The binder in this study covers a sheet of beta strands, together with the loops at its edges, on the FAS1 domain of the Debaryomyces hansenii protein DEHA2G15708g. Aromatic and aliphatic side chains form a hydrophobic patch on this surface, and polar and charged residues border it. The binder is a nanobody. All structures and outcomes described here are predictions from a structural model, plausible but untested by experiment.

Target sequence: QNLLQSILPQLQSITIFTGYIRDDPELAMKTADSKQSMIIIAPSDDSISSKLNNLKPWEFPNELTGNSDDDRIVSENLKNFLNGHVIVDFKDKFVTSNDEIIANLVNGKQVKIKQEGSDKFKISTGDKWIKVETVKQVDNGYIFVINDVL

Starting nanobody sequence: QVQLVESGGALVQPGGSLRLSCAASGFGGFVLFESWYRQAPGKEREWVAAIFVPADAPSYEDSVKGRFTISRDDARNTVYLQMNSLKPEDTAVYYCARAVVDKDGLKLYWGQGTQVTVSS

Predicted starting complex, target first:
Amino acid sequence: QNLLQSILPQLQSITIFTGYIRDDPELAMKTADSKQSMIIIAPSDDSISSKLNNLKPWEFPNELTGNSDDDRIVSENLKNFLNGHVIVDFKDKFVTSNDEIIANLVNGKQVKIKQEGSDKFKISTGDKWIKVETVKQVDNGYIFVINDVL
Amino acid sequence: QVQLVESGGALVQPGGSLRLSCAASGFGGFVLFESWYRQAPGKEREWVAAIFVPADAPSYEDSVKGRFTISRDDARNTVYLQMNSLKPEDTAVYYCARAVVDKDGLKLYWGQGTQVTVSS
């Protein structure tokens, strides 16, 4: 029985993102649920370090104030970050347009997926297309590793 | 050892129909996309249709939407392109392609092509 929960800790390029999933009770439960159908679009540790304009995932979109509300703001920011990288219950929920396959991320934003010519599998949430570097398949879903952040 | 073989290309009249087949053999790993492309004389190869296999989600280039249907038969390891209402501008060599993830990573494989000619 090979589930997202089991494979995520084995992927050394996404240890930061895996830690965020582990600390989110709702997503952690889904990764262990054999009935779940998830796609996790996991930003690499390098991309989290270099692609967020010197911000950490817990520092945006809600600004920290330096007071007691910051614990709540950090939690909300991390949840927003996680929800922007996960598709749940994806069977029969993709819509097609031209060469693109479109689904909703948990945060409500659209993600587009395409096969680009002879070379590459790519995804996008806007105008920039990001190469998927690694794909892993398990019984309850897929992990798409990217060297960027959505 | 890995092989994609297209068949079903023919000469047909405008308005006619054809069904292309692409039989696959020798593949390990898992399939991410199954696709059809075409190349008309003097033009670059262009995408026609694909299935995103994880979600069994088909997609089509605008000029073939509503006329062409891509489908899979897992038991025969074959992908099909049903082409209806054919036009002279559909004349091309049609290639199937398969994007596969194995131990060595993501790779795209091509068949050798099958000729479709739409002419009165």

In the starting complex, the binder's CDR2 sets Phe52 against target Phe94, Ile101, Ile113, Phe121 and Phe144. From CDR1, Phe30, Leu32 and Phe33 cover neighbouring strands, while binder Tyr37, Leu108 and Trp110 meet the target's turn at Gly117 and Ser118. Each new design is made from the best design so far, initially this one, and compared with it.

The first design combines p.Phe30Pro, p.Phe52Leu and p.Pro54Leu, and is predicted to bind far worse. It removes two aromatic rings, one from the hydrophobic patch and one from target Val135, Gln137 and Tyr142. Lost packing is a plausible cause, but the binder is placed too uncertainly for its new contacts to be read.

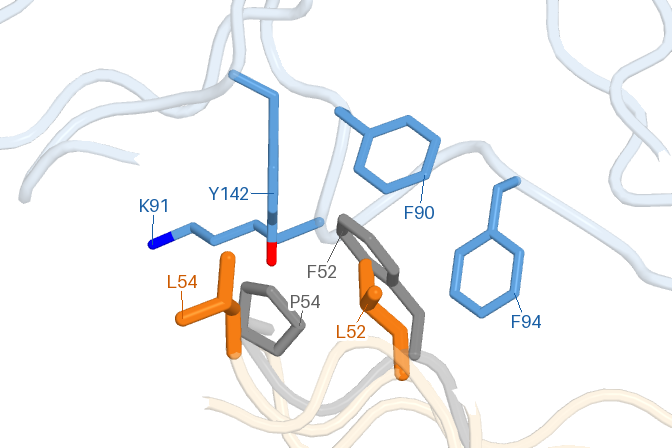
Mutations p.Phe52Leu and p.Pro54Leu near target Phe90, Phe94 and Tyr142, with the earlier binder overlaid on the new pose, old side chains gray, new ones orange and target residues blue. Throughout, dashed lines are the polar contacts of just the one model drawn; the text goes by what most predictions agree on, which may be fewer bonds.

With p.Leu32Tyr and p.Ser59Tyr, computed binding goes down sharply. Binder Leu32 originally rests on target Phe121 and Val135, and binder Ser59 on target Ile101. Tyrosine may be too bulky at either site, although no reliable complex emerges to show this.

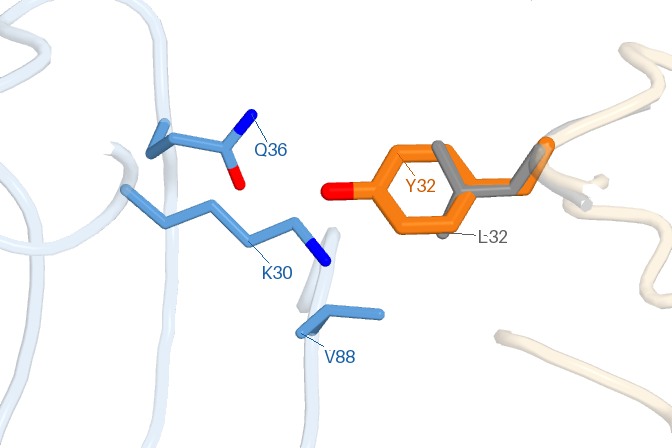
Mutation p.Leu32Tyr with target Lys30, Gln36 and Val88, the earlier binder overlaid on the new pose.

Pairing p.Phe30Tyr with p.Ala97Tyr is predicted to weaken binding greatly. The first adds a hydroxyl to a ring that lay against target Val135, Gln137 and Tyr142. The second enlarges a residue at the base of CDR3 that had no lasting target contact, so it could disturb the nanobody itself. The resulting pose is uncertain.

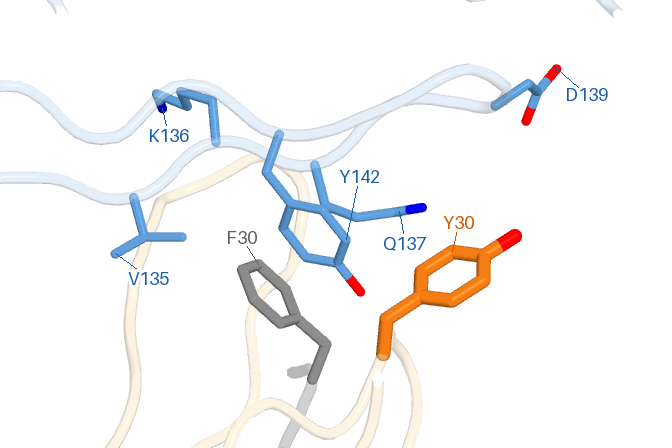
Mutation p.Phe30Tyr beside target Val135, Gln137 and Tyr142.

The CDR2 mutations p.Pro54Trp and p.Ala55Ile leave predicted binding much reduced, with no dependable pose. The original proline touches target Tyr142 and the alanine touches target Phe94. Enlarging both neighbours at once may demand more room than the loop has.

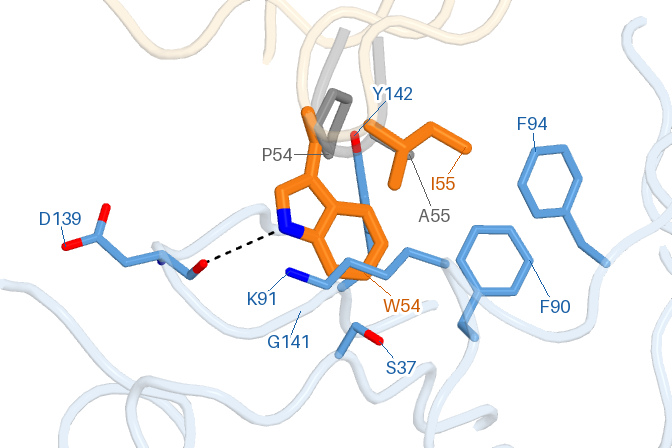
Mutations p.Pro54Trp and p.Ala55Ile with target Phe90, Phe94 and Tyr142, the earlier binder overlaid on the new pose.

A design carrying p.Phe52Trp and p.Pro54Leu is predicted to bind much worse. Its contacts cannot be assigned. The larger indole may fit poorly where phenylalanine lay among target Phe94, Ile101 and their neighbours, and replacing proline may also loosen CDR2.

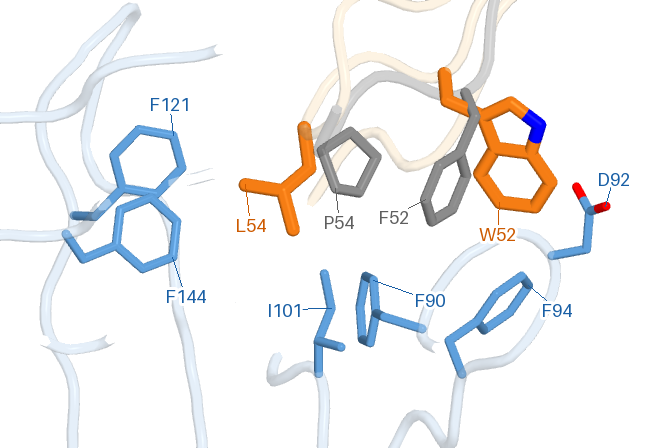
Mutations p.Phe52Trp and p.Pro54Leu with target Phe90, Phe94, Ile101 and Phe121, the earlier binder overlaid on the new pose.

After p.Phe52Leu and p.Leu108Ser, predicted binding is essentially unchanged. Binder Leu52 still reaches target Phe94 and Ile101 but gives up Ile113, Phe121 and Phe144. In CDR3, where leucine simply leaned on target Ser118, serine hydrogen-bonds to that side chain and to the backbone of target Ser118 and Asp119. Binder Tyr37 also gains a hydrogen bond to this turn. Polar gains may offset hydrophobic losses, and the starting design remains the best so far.

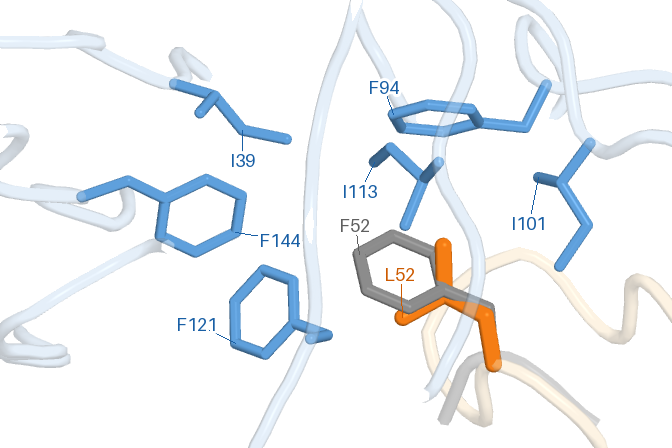
Mutation p.Phe52Leu among target Phe94, Ile101, Ile113, Phe121 and Phe144.

Introducing p.Leu32Ile and p.Pro54Asn sends computed binding far down. Isoleucine moves the branch point of a side chain that met target Phe121 and Val135, and asparagine puts a polar amide where proline met target Tyr142. Either could spoil nonpolar packing, but the model settles on no clear arrangement.

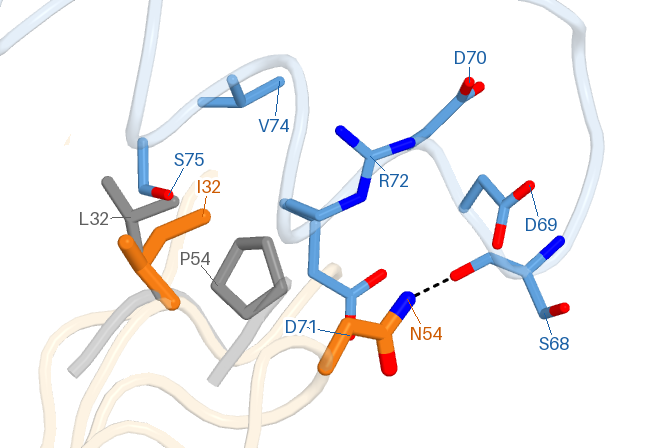
Mutations p.Pro54Asn and p.Leu32Ile with target Ser68, Asp70, Arg72 and Val74, the earlier binder overlaid on the new pose.

Together, p.Pro54Trp and p.Ala55Met are predicted to weaken binding severely, and the pose is unreliable. Methionine is more flexible than the isoleucine tried earlier, yet the pair fares similarly. Crowding near target Tyr142 and Phe94 remains a possible reason, without either mutation being singled out.

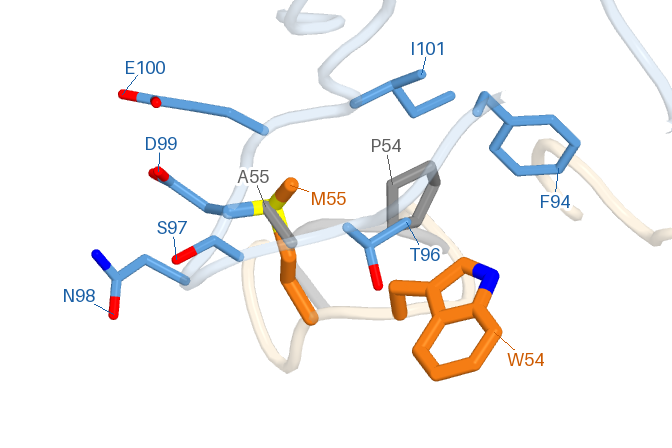
Mutations p.Ala55Met and p.Pro54Trp with target Phe94, Thr96, Asp99 and Ile101, the earlier binder overlaid on the new pose.

When p.Phe52Leu comes with p.Asp56Asn, predicted binding is greatly reduced. Binder Asp56 had no persistent target contact, and the new complex is too uncertain to interpret. The result fits the idea that leucine fills the hydrophobic patch less well than phenylalanine, though the lost charge may also matter.

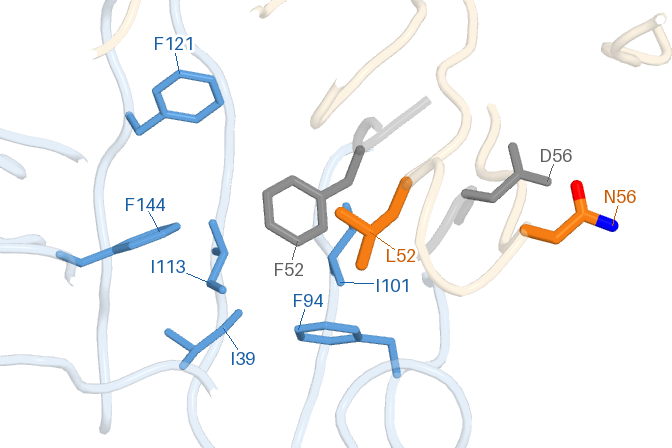
Mutations p.Phe52Leu and p.Asp56Asn with target Phe94, Ile101, Ile113 and Phe144.

The design with p.Phe30Thr and p.Ser59Leu is predicted to bind worse. Binder Thr30 keeps target Val135 but loses Gln137 and Tyr142, while Leu59 adds target Thr96 to the existing contact with Ile101. Elsewhere, binder Tyr37 loses its hydrogen bond to the backbone of target Gly117, and binder Phe52 parts from target Phe144. New packing by binder Phe33 and Leu106 apparently does not repay these losses.

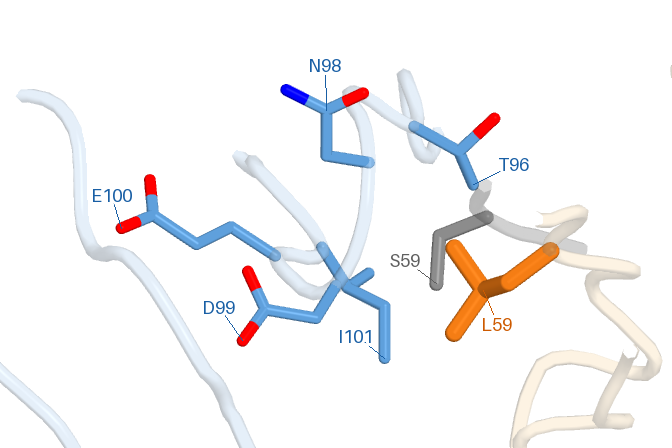
Mutation p.Ser59Leu beside target Thr96, Asp99 and Ile101.

With p.Phe30Pro and p.Leu32Phe in CDR1, computed binding drops steeply. Proline removes the ring that lay on target Val135, Gln137 and Tyr142, and phenylalanine adds bulk where leucine met target Phe121. The loop may be reshaped, but there is no trustworthy pose to confirm it.

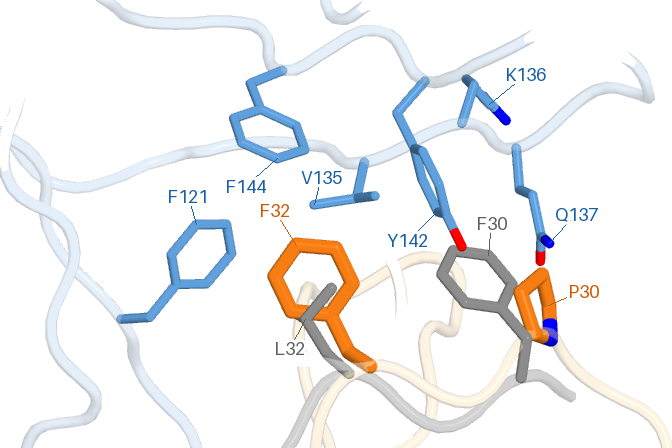
Mutations p.Leu32Phe and p.Phe30Pro near target Phe121, Val135, Gln137 and Tyr142.

Combining p.Pro54Phe with p.Ala99Thr gives a design predicted to bind far worse. Beforehand, binder Pro54 touches target Tyr142, and binder Ala99 in CDR3 only grazes target Gln115. Both side chains grow, and with the new placement uncertain, the contacts do not say which is responsible.

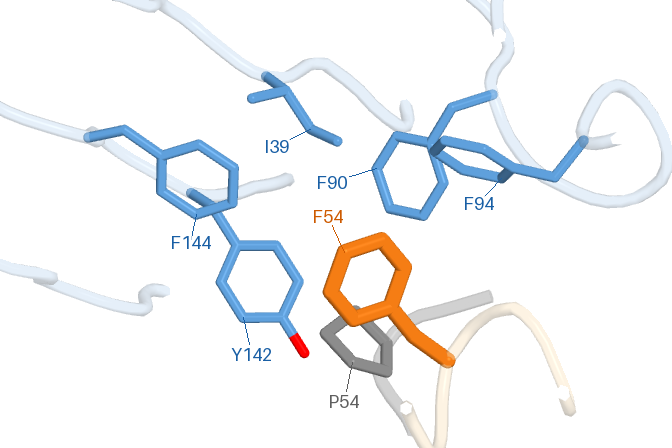
Mutation p.Pro54Phe with target Ile39, Phe90, Phe94, Tyr142 and Phe144.

The mutations p.Phe30Asp, p.Pro58Ala and p.Leu108Ser are together predicted to strengthen binding. Binder Asp30 retains only target Gln137 of the ring's former partners, and binder Leu32 takes up contact with target Tyr142. Ala58 preserves the binder's backbone hydrogen bond to target Thr96. Binder Ser108 hydrogen-bonds to target Ser118 and lies against Asp119, again suggesting that a small hydroxyl suits this polar turn. Binder Pro54 also gains target Phe90, while binder Phe52 loses target Phe121. The credit cannot be divided, and all three mutations pass into the best design so far.

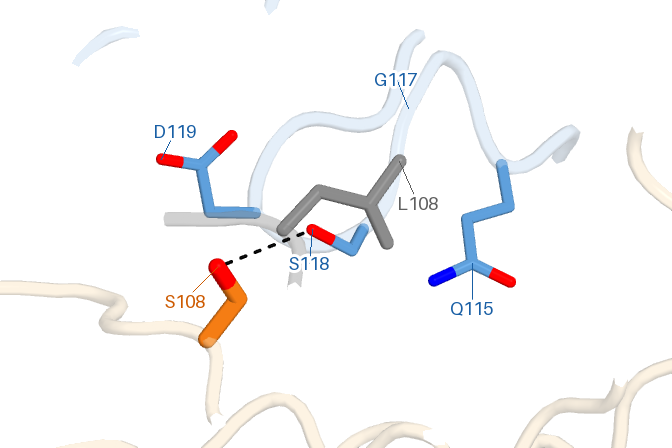
Mutation p.Leu108Ser beside target Gln115, Gly117, Ser118 and Asp119.

On this background, p.Ala50Asn, p.Phe52Tyr and p.Ser108Leu greatly reduce predicted binding and leave the pose unresolved. Restoring leucine removes the hydroxyl that bonded to target Ser118. Tyrosine brings a polar group to a position facing the hydrophobic patch, and asparagine enlarges a residue that just brushed target Gln115. Any of these could contribute.

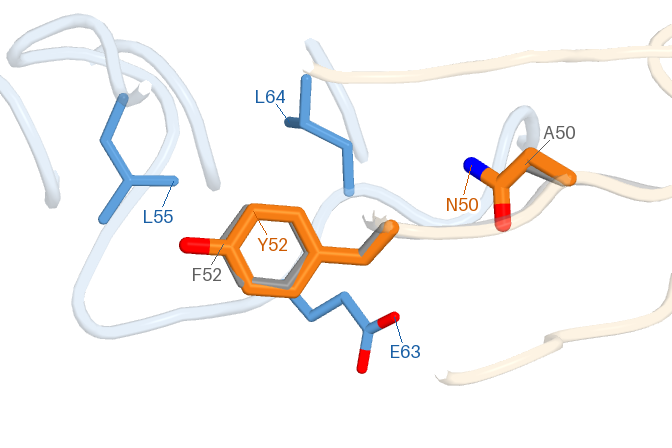
Mutations p.Phe52Tyr and p.Ala50Asn with target Leu55, Glu63 and Leu64, the earlier binder overlaid on the new pose.

With p.Pro54Phe, p.Ala99Thr and p.Lys107Arg, computed binding goes far down. In the parent, binder Pro54 meets target Phe90 and Tyr142, binder Ala99 scarcely reaches target Ser118, and binder Lys107 has no stable partner. No credible new contacts are available, but the recurrence of the first two mutations casts suspicion on one or both.

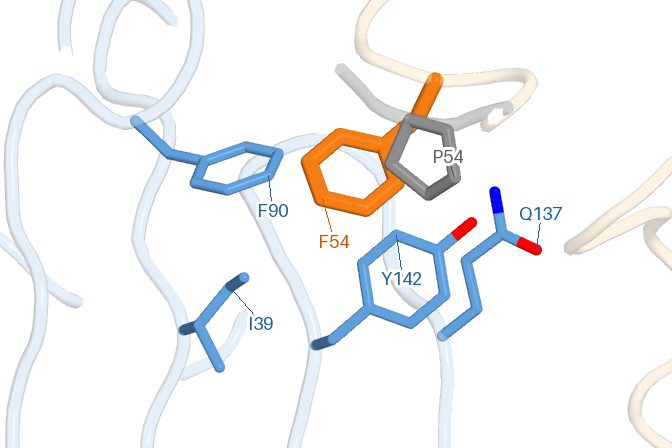
Mutation p.Pro54Phe with target Ile39, Phe90, Gln137 and Tyr142.

A design bearing p.Pro54Tyr and p.Ser59Val is predicted to bind much worse. Tyrosine may carry its hydroxyl into nonpolar surroundings near target Phe90, while valine replaces a small polar residue next to target Asp99 and Ile101. Both explanations are tentative, since the binder finds no well-defined position.

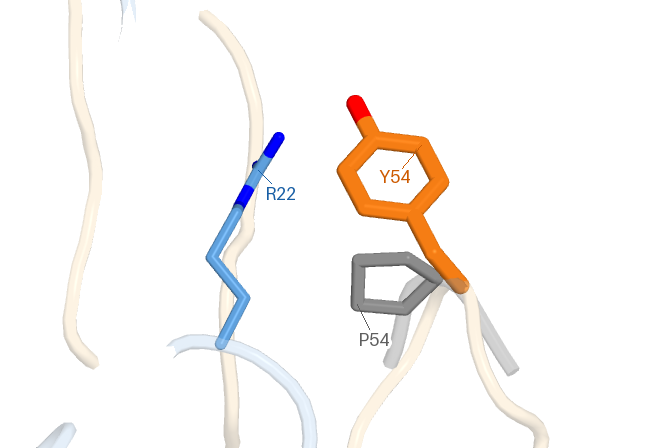
Mutation p.Pro54Tyr with target Arg22, the earlier binder overlaid on the new pose.

The pair p.Phe52Leu and p.Lys103Ser is predicted to weaken binding greatly. It shrinks the side chain resting on target Phe94, Ile101, Ile113 and Phe144, and alters a CDR3 residue whose backbone bonded to target Lys136. The new pose is doubtful. Binder Ser108 is already present, so that serine does not guarantee tolerance of leucine at position 52.

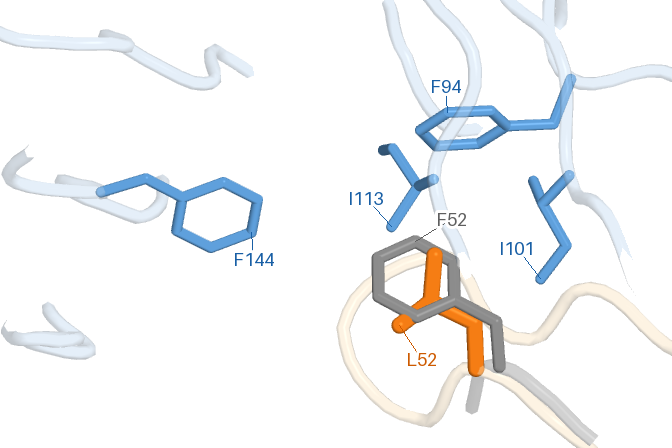
Mutation p.Phe52Leu among target Phe94, Ile101, Ile113 and Phe144.

After p.Val31Pro and p.Asp102Glu, predicted binding is improved. Neither position holds a steady target contact before or after, and binder Asp30 loses its contact with target Gln137, so the contacts do not explain the gain. Proline might stiffen CDR1 in a useful shape, or glutamate might influence CDR3. Both mutations are carried forward.

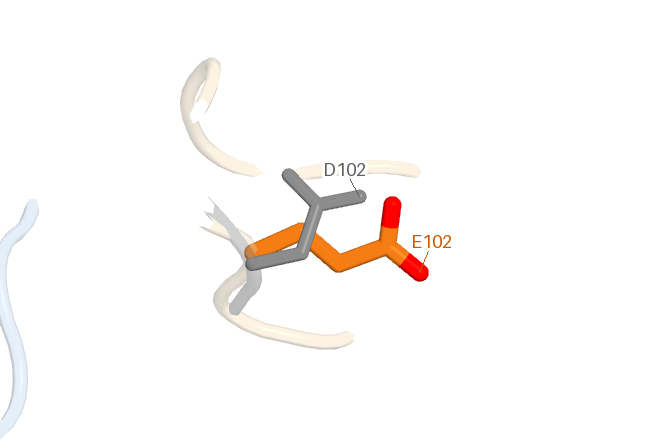
Mutation p.Asp102Glu, with no target residue near enough to be drawn.

With p.Pro54Phe and p.Lys103Gly, computed binding goes up slightly, and both are kept. Where proline touched only target Phe90 and Tyr142, phenylalanine also reaches Ile39, Phe94, Ile113 and Phe144, a nonpolar setting well suited to a phenyl ring. Binder Phe33 gains target Ser118, Asp119 and Lys120. Several losses may explain why the gain is small: binder Gly103 lacks the backbone hydrogen bond to target Lys136, binder Ala58 loses its bond to target Thr96, and binder Phe52 cedes target Phe94 and Phe144. Both earlier designs with Phe54 also carried p.Ala99Thr, which points to the threonine as their liability, although the backgrounds differ too.

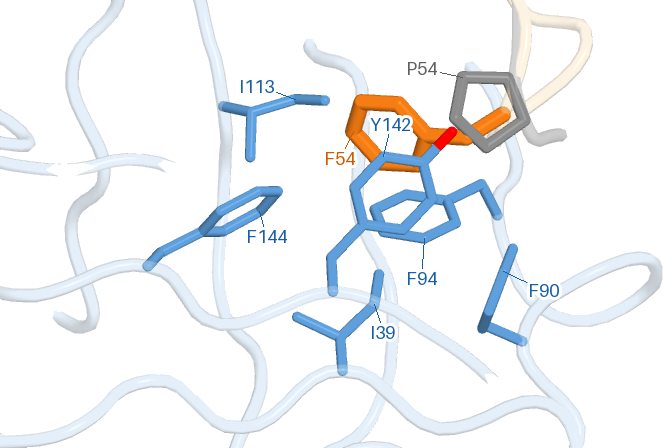
Mutation p.Pro54Phe among target Ile39, Phe90, Phe94, Ile113, Tyr142 and Phe144.

This design is the best overall. It carries p.Phe30Asp, p.Val31Pro, p.Pro54Phe, p.Pro58Ala, p.Asp102Glu, p.Lys103Gly and p.Leu108Ser, has a confidently modelled interface, and is predicted to bind far better than the starting nanobody.

Final nanobody sequence: QVQLVESGGALVQPGGSLRLSCAASGFGGDPLFESWYRQAPGKEREWVAAIFVFADAASYEDSVKGRFTISRDDARNTVYLQMNSLKPEDTAVYYCARAVVEGDGLKSYWGQGTQVTVSS

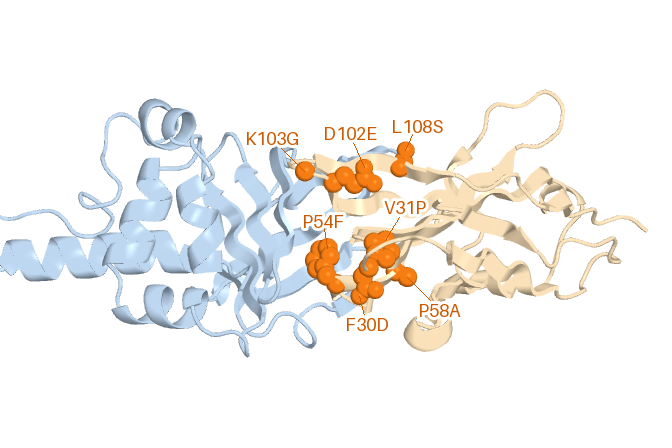
The whole final complex, with the target pale blue, the binder pale orange and the side chains that differ from the start as orange spheres.

Against this target, the predictions favor two plain aromatic rings in CDR2. Binder Phe52 covers target Ile101, Ile113 and Phe121, while binder Phe54 occupies the adjoining region around target Ile39, Phe90, Phe94, Tyr142 and Phe144. Binder Leu32, Phe33 and Leu106 extend the hydrophobic cover around target Phe121, and binder Val101 rests on target Val135. An aromatic residue at binder position 30 is dispensable.

Around that core, the predictions favor polar partners. A serine at binder position 108 hydrogen-bonds to target Ser118, and binder Ser35, Tyr37 and Trp47 all bond to target Gln115. Salt bridges join binder Lys65 to target Asp99 and binder Asp104 to target Lys136.

The changes to avoid are less certain, because every mutation is tested in company. No design that replaces binder Phe52 or Leu32, or enlarges Ser59, improves predicted binding. The same holds for designs that enlarge the binder's alanines at positions 50, 55, 97 and 99, or put leucine, asparagine, tyrosine or tryptophan at position 54. The modelled preference is for phenylalanine on the hydrophobic patch, small residues beside it, and hydrogen-bonding or charged side chains along its border.